# Fitting a helical minibinder to a pyrophosphokinase

The starting design is a 94-residue minibinder that rests three helices and a short loop against its target, 2-amino-4-hydroxy-6-hydroxymethyldihydropteridine pyrophosphokinase from Haemophilus influenzae.

Target sequence: MITAYIALGSNLNTPVEQLHAALKAISQLSNTHLVTTSSFYKSKPLGPQDQPDYVNAVAKIETELSPLKLLDELQRIENEQGRVRLRRWGERTLDLDILLYGNEIIQNERLTIPHYDMHNREFVIVPLFEIASDLVLPNSQIITELVKQFADHKMIKLNP

Starting binder: MRELEELIERGEFATYRFRERVIELMEEFEEAVDRAAPRLSPADVESLYGRIYRIYHIYRWYRAAQSAANARRDAEMIVKLMREFLAAFRRALQ

The two are predicted to dock like this:
């Protein structure tokens, strides 16, 4: 079993319900155990100004799936829940991303771990700190130090 | 590609025009791979589709960005990955 962290995000078609459905689907993956989930956080994106607010969370899992197999399963969940969009590369109702996979550093055509630019994103770092306050990233960055740059964040913590 | 670069230089990367152009290019890339697939190895086809999915992953974070600095980095990464896709596609066709 390897500990991994998954970012969940949605800004379309009842985002809170989309995140709950995604967490249920993740909990039902074979060879995978959902350990804990952060609170849901609501935030306003930069723009365009008329786009809906995002709801984000981070999930901690334990898995026997390889990084690429885990990615395949997450993409399947996204596609099954996102079927209301009209264009293949357009907007979808759910985004699932692998943030961390054990202490591994992975860089290939399909996958970057630690996830691209995650240390700059409050919608990742704040919920990750909530459920993994002792976390040290593979590059030796410490979650308690990373979260300090977001002390004045404007996200609203929601209750499940 | 040149339009996206010009939009970034002008600071117009958090706009519906930028978003639409990114989607159009991903569709064009997918169609190009679809058309070329009979002439490519299965491994090359899988790799090229994977590159399009990686562009899409960055595009999703670009949409969610809460600051101009984050949005600009995302936009620049999208363009970089698109250039890499085109180079890889060109090599696969040789």

Binder helix 2 lies along two target loops, one carrying P48 and D50, the other R87 to R92. Helix 3 helps it enclose target W89, then presents R60 to target E78, D95 and D97, and W61 to a pocket around target F123. The following loop and helix 4 meet the target between Y116 and E122.

All structures and outcomes here come from computation, and none reflects a measured affinity. Each round mutates the best design so far, and mutations carry forward only where stated.

## The target's loops

Round 1. Y to D at position 56 is likely a wash. Aspartate keeps the contacts with target W89 and G90 and turns a hydrogen bond to target R92 into a salt bridge. The charge pairing may only offset the lost ring.

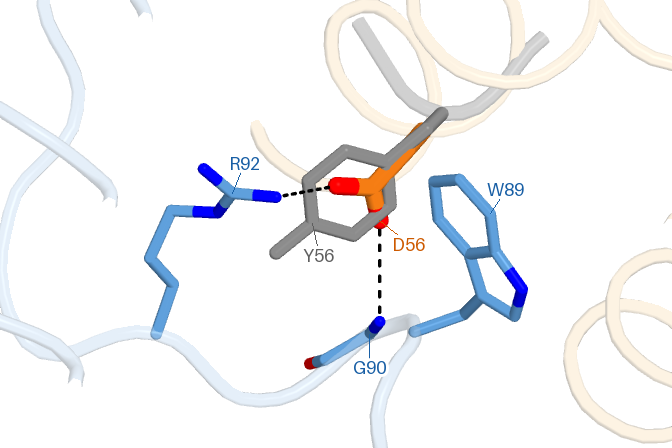
Y to D at position 56, with the old side chain gray, the new one orange, and target W89, G90 and R92 blue. The close-ups each come from a single predicted structure, whose polar contacts are dashed; a bond that most other predictions lack is treated as absent in the text.

Round 2. Set against the best design so far, Y to R at position 16 is predicted to match it. Tyrosine rests on target P48 and hydrogen-bonds to target D50, whereas arginine hardly reaches either. Binder R19 picks up a salt bridge to D50, which may compensate.

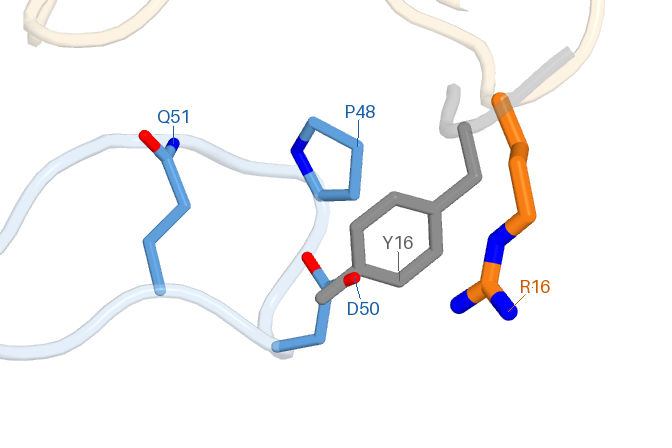
Y to R at position 16, near target P48, D50 and Q51.

## The pocket around target F123

Round 3. With W to F at position 61 and Q to E at position 66, predicted affinity improves, and both carry forward. The smaller ring keeps target H115, R121 and F123 and adds Y116, giving up L99, M118, V124 and a hydrogen bond to D97. Binder E66 loses a hydrogen bond to target S43 and lies against target F123 and E122, despite the latter's like charge. Phenylalanine may fit more comfortably, but neither mutation is tested alone.

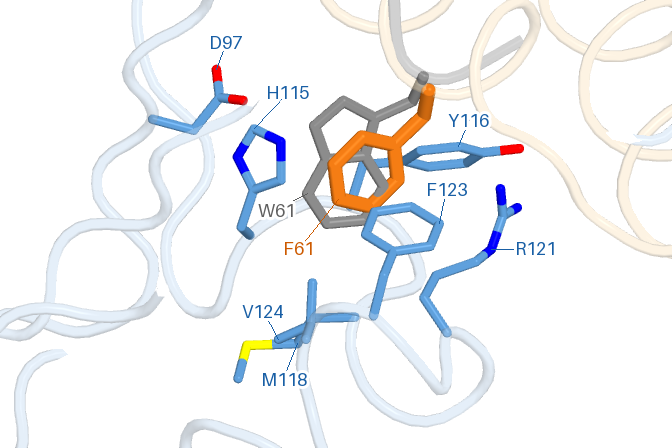
W to F at position 61, among target D97, H115, Y116 and F123.

Round 4. I to V at positions 23 and 58, with A to K at position 64, is likely a slight improvement, and all three carry forward. The valines retain their target partners, including W89 for V23 and Y116 for V58. Lysine lays its long chain against target Y54 and F123 and adds a hydrogen bond to target N56, something alanine's methyl group cannot offer.

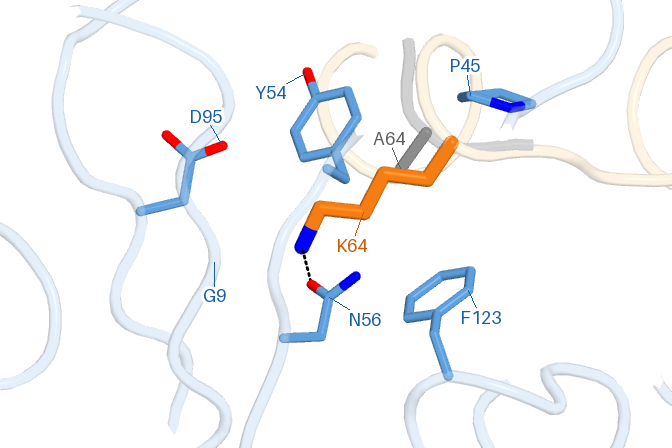
A to K at position 64, beside target Y54, N56 and F123.

## The flanks of the pocket

Round 5. R to L at position 54 is expected to equal the best design so far. Arginine only grazes the target around E109, while leucine settles against target E109, R110 and L111. Extra packing on this largely polar edge appears to be worth little.

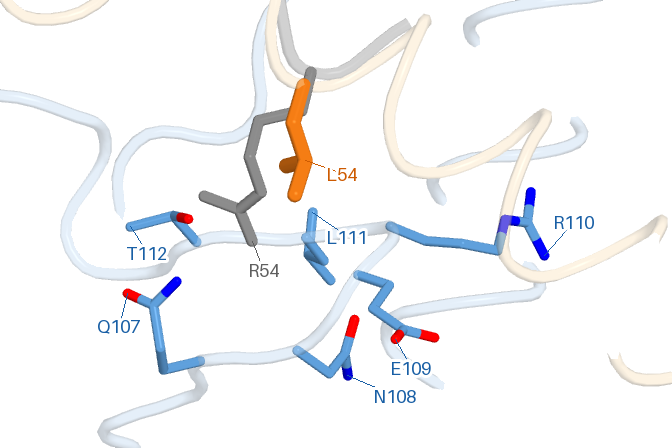
R to L at position 54, along target Q107 to T112.

Round 6. For N to G at position 70, modelled affinity falls. Asparagine hydrogen-bonds to the backbone of target N120 and leans on target R121. Glycine loses the bond and most of the packing, and its flexibility may also loosen helix 4.

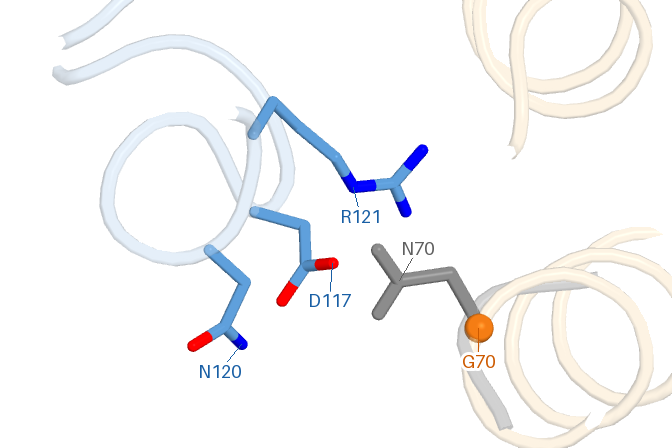
N to G at position 70, near target D117, N120 and R121.

## Helix 2 and the central contacts

Round 7. V to I at position 23 probably makes no difference. Both branched side chains touch target R87 and W89, so the extra carbon seems dispensable. This reversal suggests that the small gain in round 4 comes from position 58, position 64 or both.

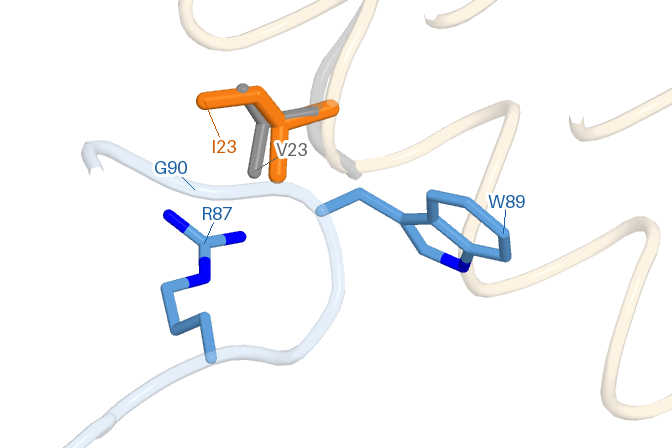
V to I at position 23, beside target R87, W89 and G90.

Round 8. The set of Y to R at position 16, V to A at position 23 and F to W at position 61 is predicted to underperform the best design so far. Arginine pairs with target D50, and tryptophan regains its bond to target D97. Alanine, however, largely leaves the target's W89 loop, and binder E27 and E30 lose their salt bridges there. Either that looser grip or the larger ring could be responsible.

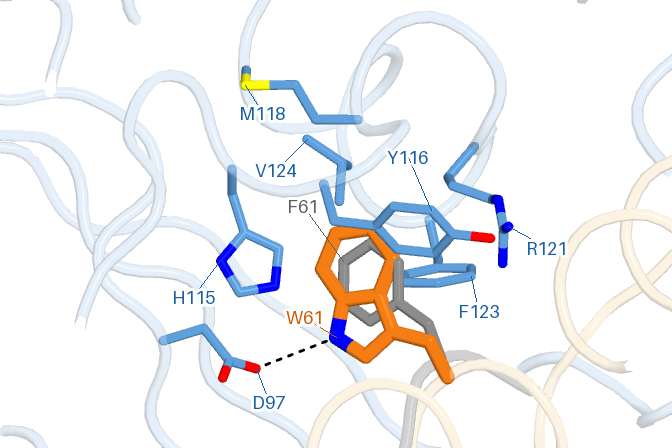
F to W at position 61, among target D97, M118, R121 and F123.

Round 9. With E to Y at position 30 and E to Q at position 66, computed affinity drops sharply. Beforehand, binder E30 forms a salt bridge with target R88 and a hydrogen bond to target W89, while binder E66 bonds to the backbone of target E122. Both mutations remove a negative charge, but the mutant cannot be placed reliably, so its contacts offer no explanation.

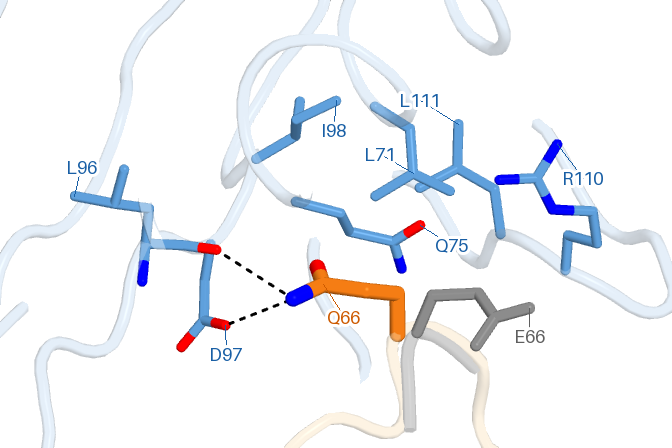
E to Q at position 66, with the old binder laid onto the new pose and target L71, Q75, D97 and R110 drawn.

Round 10. M to F at position 26 with R to T at position 54 is likely neutral. Phenylalanine covers target W89 as methionine does, suggesting that either hydrophobic group serves. Threonine gains a hydrogen bond to the backbone of target E109, while several bonds elsewhere disappear.

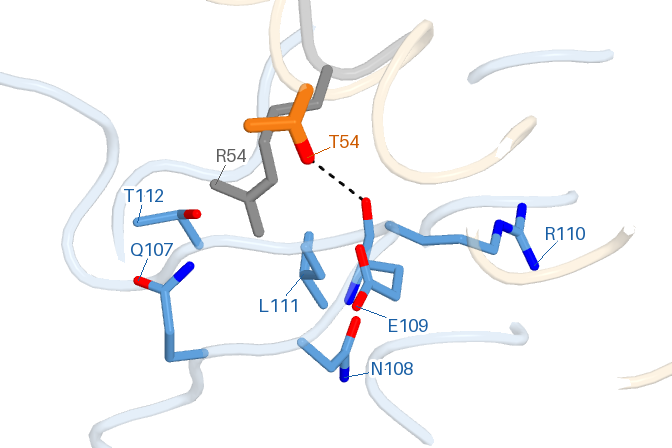
R to T at position 54, near target N108, E109 and R110.

Round 11. Together, Y to R at position 16, F to W at position 61 and M to E at position 77 are predicted to trail the best design so far slightly. Arginine again pairs with target D50, and tryptophan again reaches target D97. Glutamate keeps methionine's contact with target Y116, though a charged group may suit that ring less well.

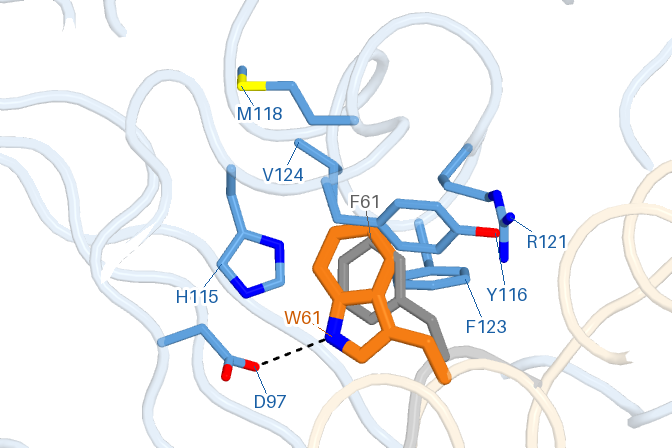
F to W at position 61, beside target D97, H115 and Y116.

Round 12. For K to Y at position 64 and E to H at position 66, predicted affinity is severely compromised. Tyrosine stays against target Y54 and F123 but bonds to target D95 in place of N56. Histidine touches target E122 without the backbone bond, and binder V23 slips off target R87 and W89. A bulky ring at 64 may shift the binder, although the change at 66 could matter as much.

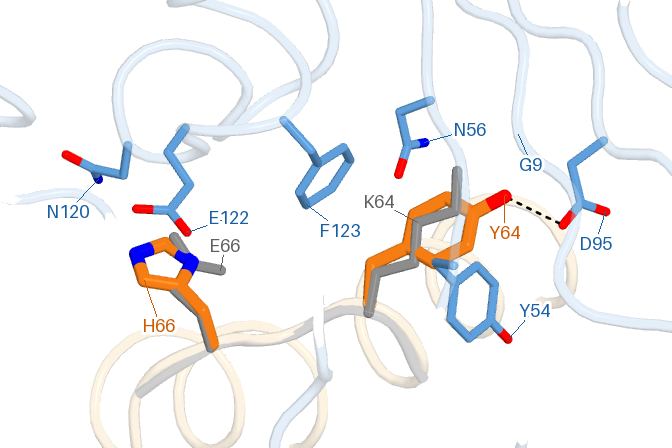
K to Y at position 64 and E to H at position 66, near target Y54, N56, D95 and E122.

Round 13. G to E at position 50 with A to Q at position 65 is likely a setback. Glutamate adds a salt bridge to target R110, and glutamine reaches target R121 while keeping the backbone bond to target L46. Yet binder Y56 loses its hydrogen bonds and binder F61 leaves target Y116. Enlarging small residues may push helix 3 away from better contacts.

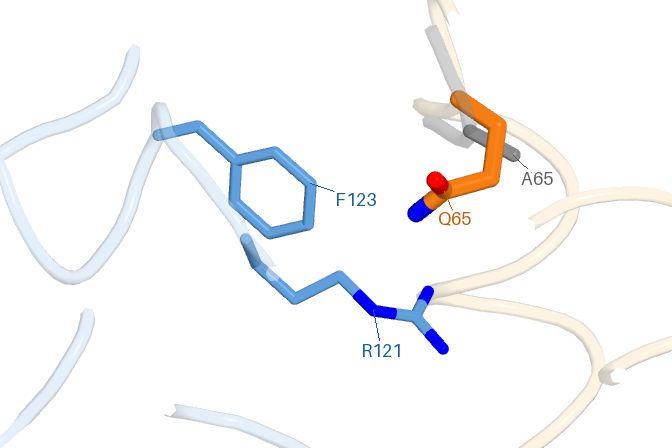
A to Q at position 65, beside target R121 and F123.

Round 14. F to W at position 61 with K to A at position 64 is expected to fall short of the best design so far. Tryptophan touches more of the pocket, while alanine gives up the bond to target N56. Binder R63 also loses its bond to target Y54. A fuller pocket need not mean stronger predicted binding.

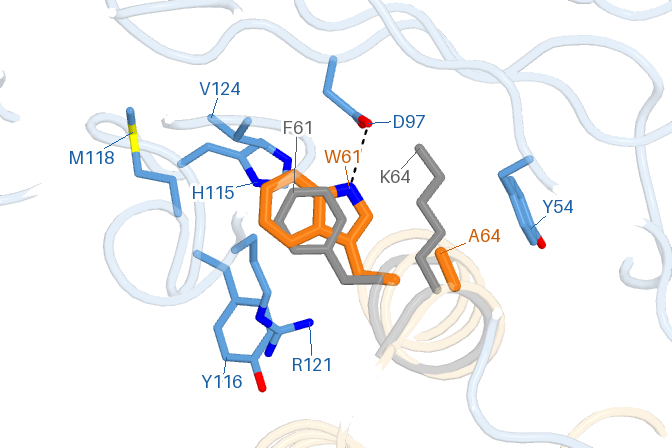
F to W at position 61 and K to A at position 64, among target Y54, D97, H115 and R121.

Round 15. With E to S at position 66 and N to D at position 70, modelled affinity falls steeply. The original residues bond to the target backbone at E122 and N120, respectively. Disturbing both may release this end of the binder, but the new placement is too uncertain to interpret.

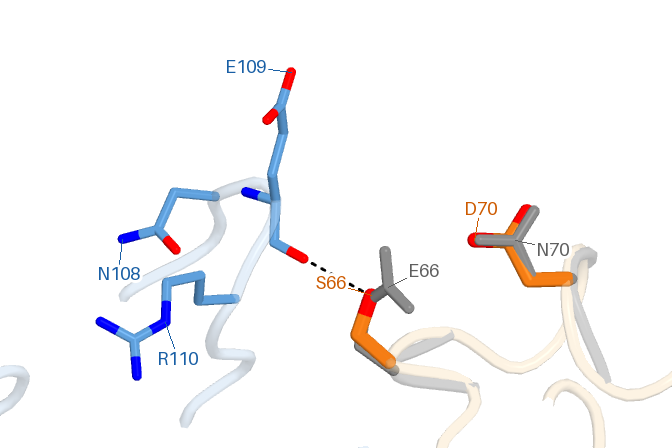
E to S at position 66 and N to D at position 70, with the old binder laid onto the new pose and target N108, E109 and R110 drawn.

## Around target W89 and R92

Round 16. M to L at position 26 with E to W at position 27 is likely an even trade. Leucine maintains contact with target W89. Tryptophan exchanges a salt bridge to target R87 for packing along target R87, R88 and W89, apparently of similar value.

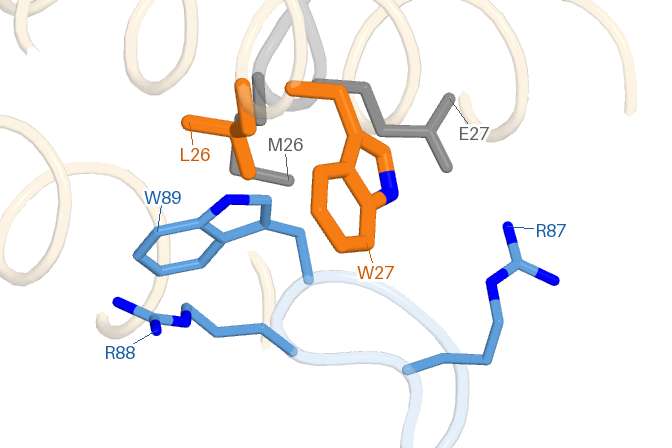
M to L at position 26 and E to W at position 27, beside target R87, R88 and W89.

Round 17. Y to D at position 56 is predicted to outperform the best design so far, and it carries forward. Aspartate stays against target W89, drops the bond to target G90 and forms a salt bridge with target R92. Charge pairing plausibly helps, but the same bridge brings no gain in round 1. The intervening mutations seem to matter, though the contacts do not show how.

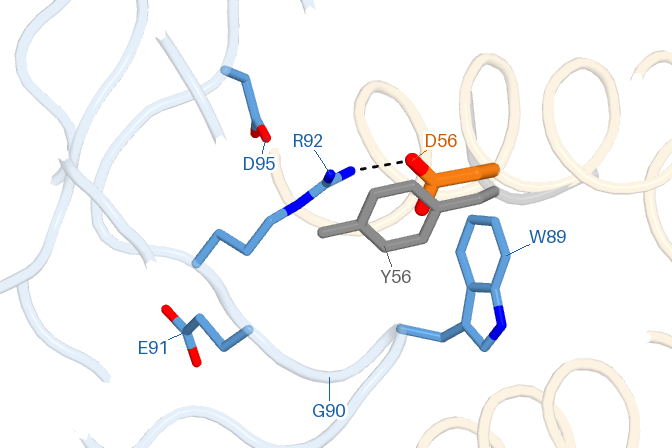
Y to D at position 56, near target W89, G90 and R92.

Round 18. For R to Q at position 19 and D to Y at position 56, computed affinity slips slightly. Glutamine largely loses arginine's hold on target P48 and Q51. Tyrosine restores hydrogen bonds to target G90 and R92 at the expense of the salt bridge. Either loss could contribute.

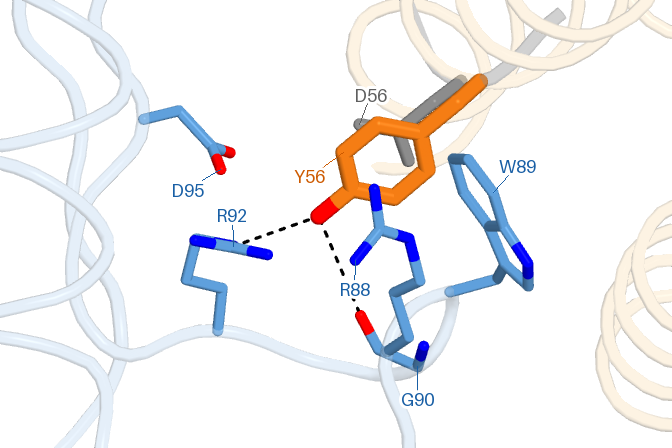
D to Y at position 56, near target R88, W89, G90 and R92.

## The whole interface

The best design overall comes from round 17 and is predicted to be far better than the start. It carries V23, D56, V58, F61, K64 and E66.

Final binder: MRELEELIERGEFATYRFRERVVELMEEFEEAVDRAAPRLSPADVESLYGRIYRIDHVYRFYRKAESAANARRDAEMIVKLMREFLAAFRRALQ

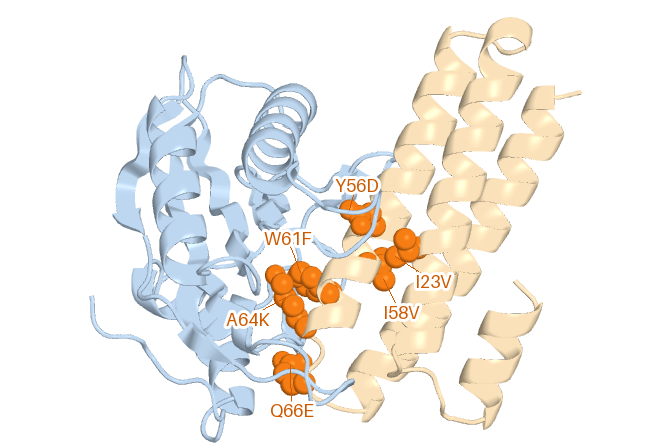
The final complex, with the target pale blue, the binder pale orange and the side chains that differ from the start as orange spheres.

At the pocket, the predictions favor phenylalanine at binder position 61, lysine at 64 to reach target N56, and glutamate at 66, although these are only tested in combinations. Asparagine at 70, bonded to the target backbone, is preferred to glycine. Binder R60 and R63 meet the acidic patch around target D95, but neither is varied.

Around target W89, the predictions favor hydrophobic cover, with valine or isoleucine at binder position 23 and some freedom at 26. Acidic side chains at 30 and 56 complement target R88 and R92, with aspartate at 56 helping only in the later design. Binder positions 16, 27 and 54 appear tolerant.

The predictions disfavor every combination that restores tryptophan at 61 or replaces glutamate at 66, as well as enlarging 50 and 65 together. Added bulk and extra contacts alone bring no predicted gain against this target.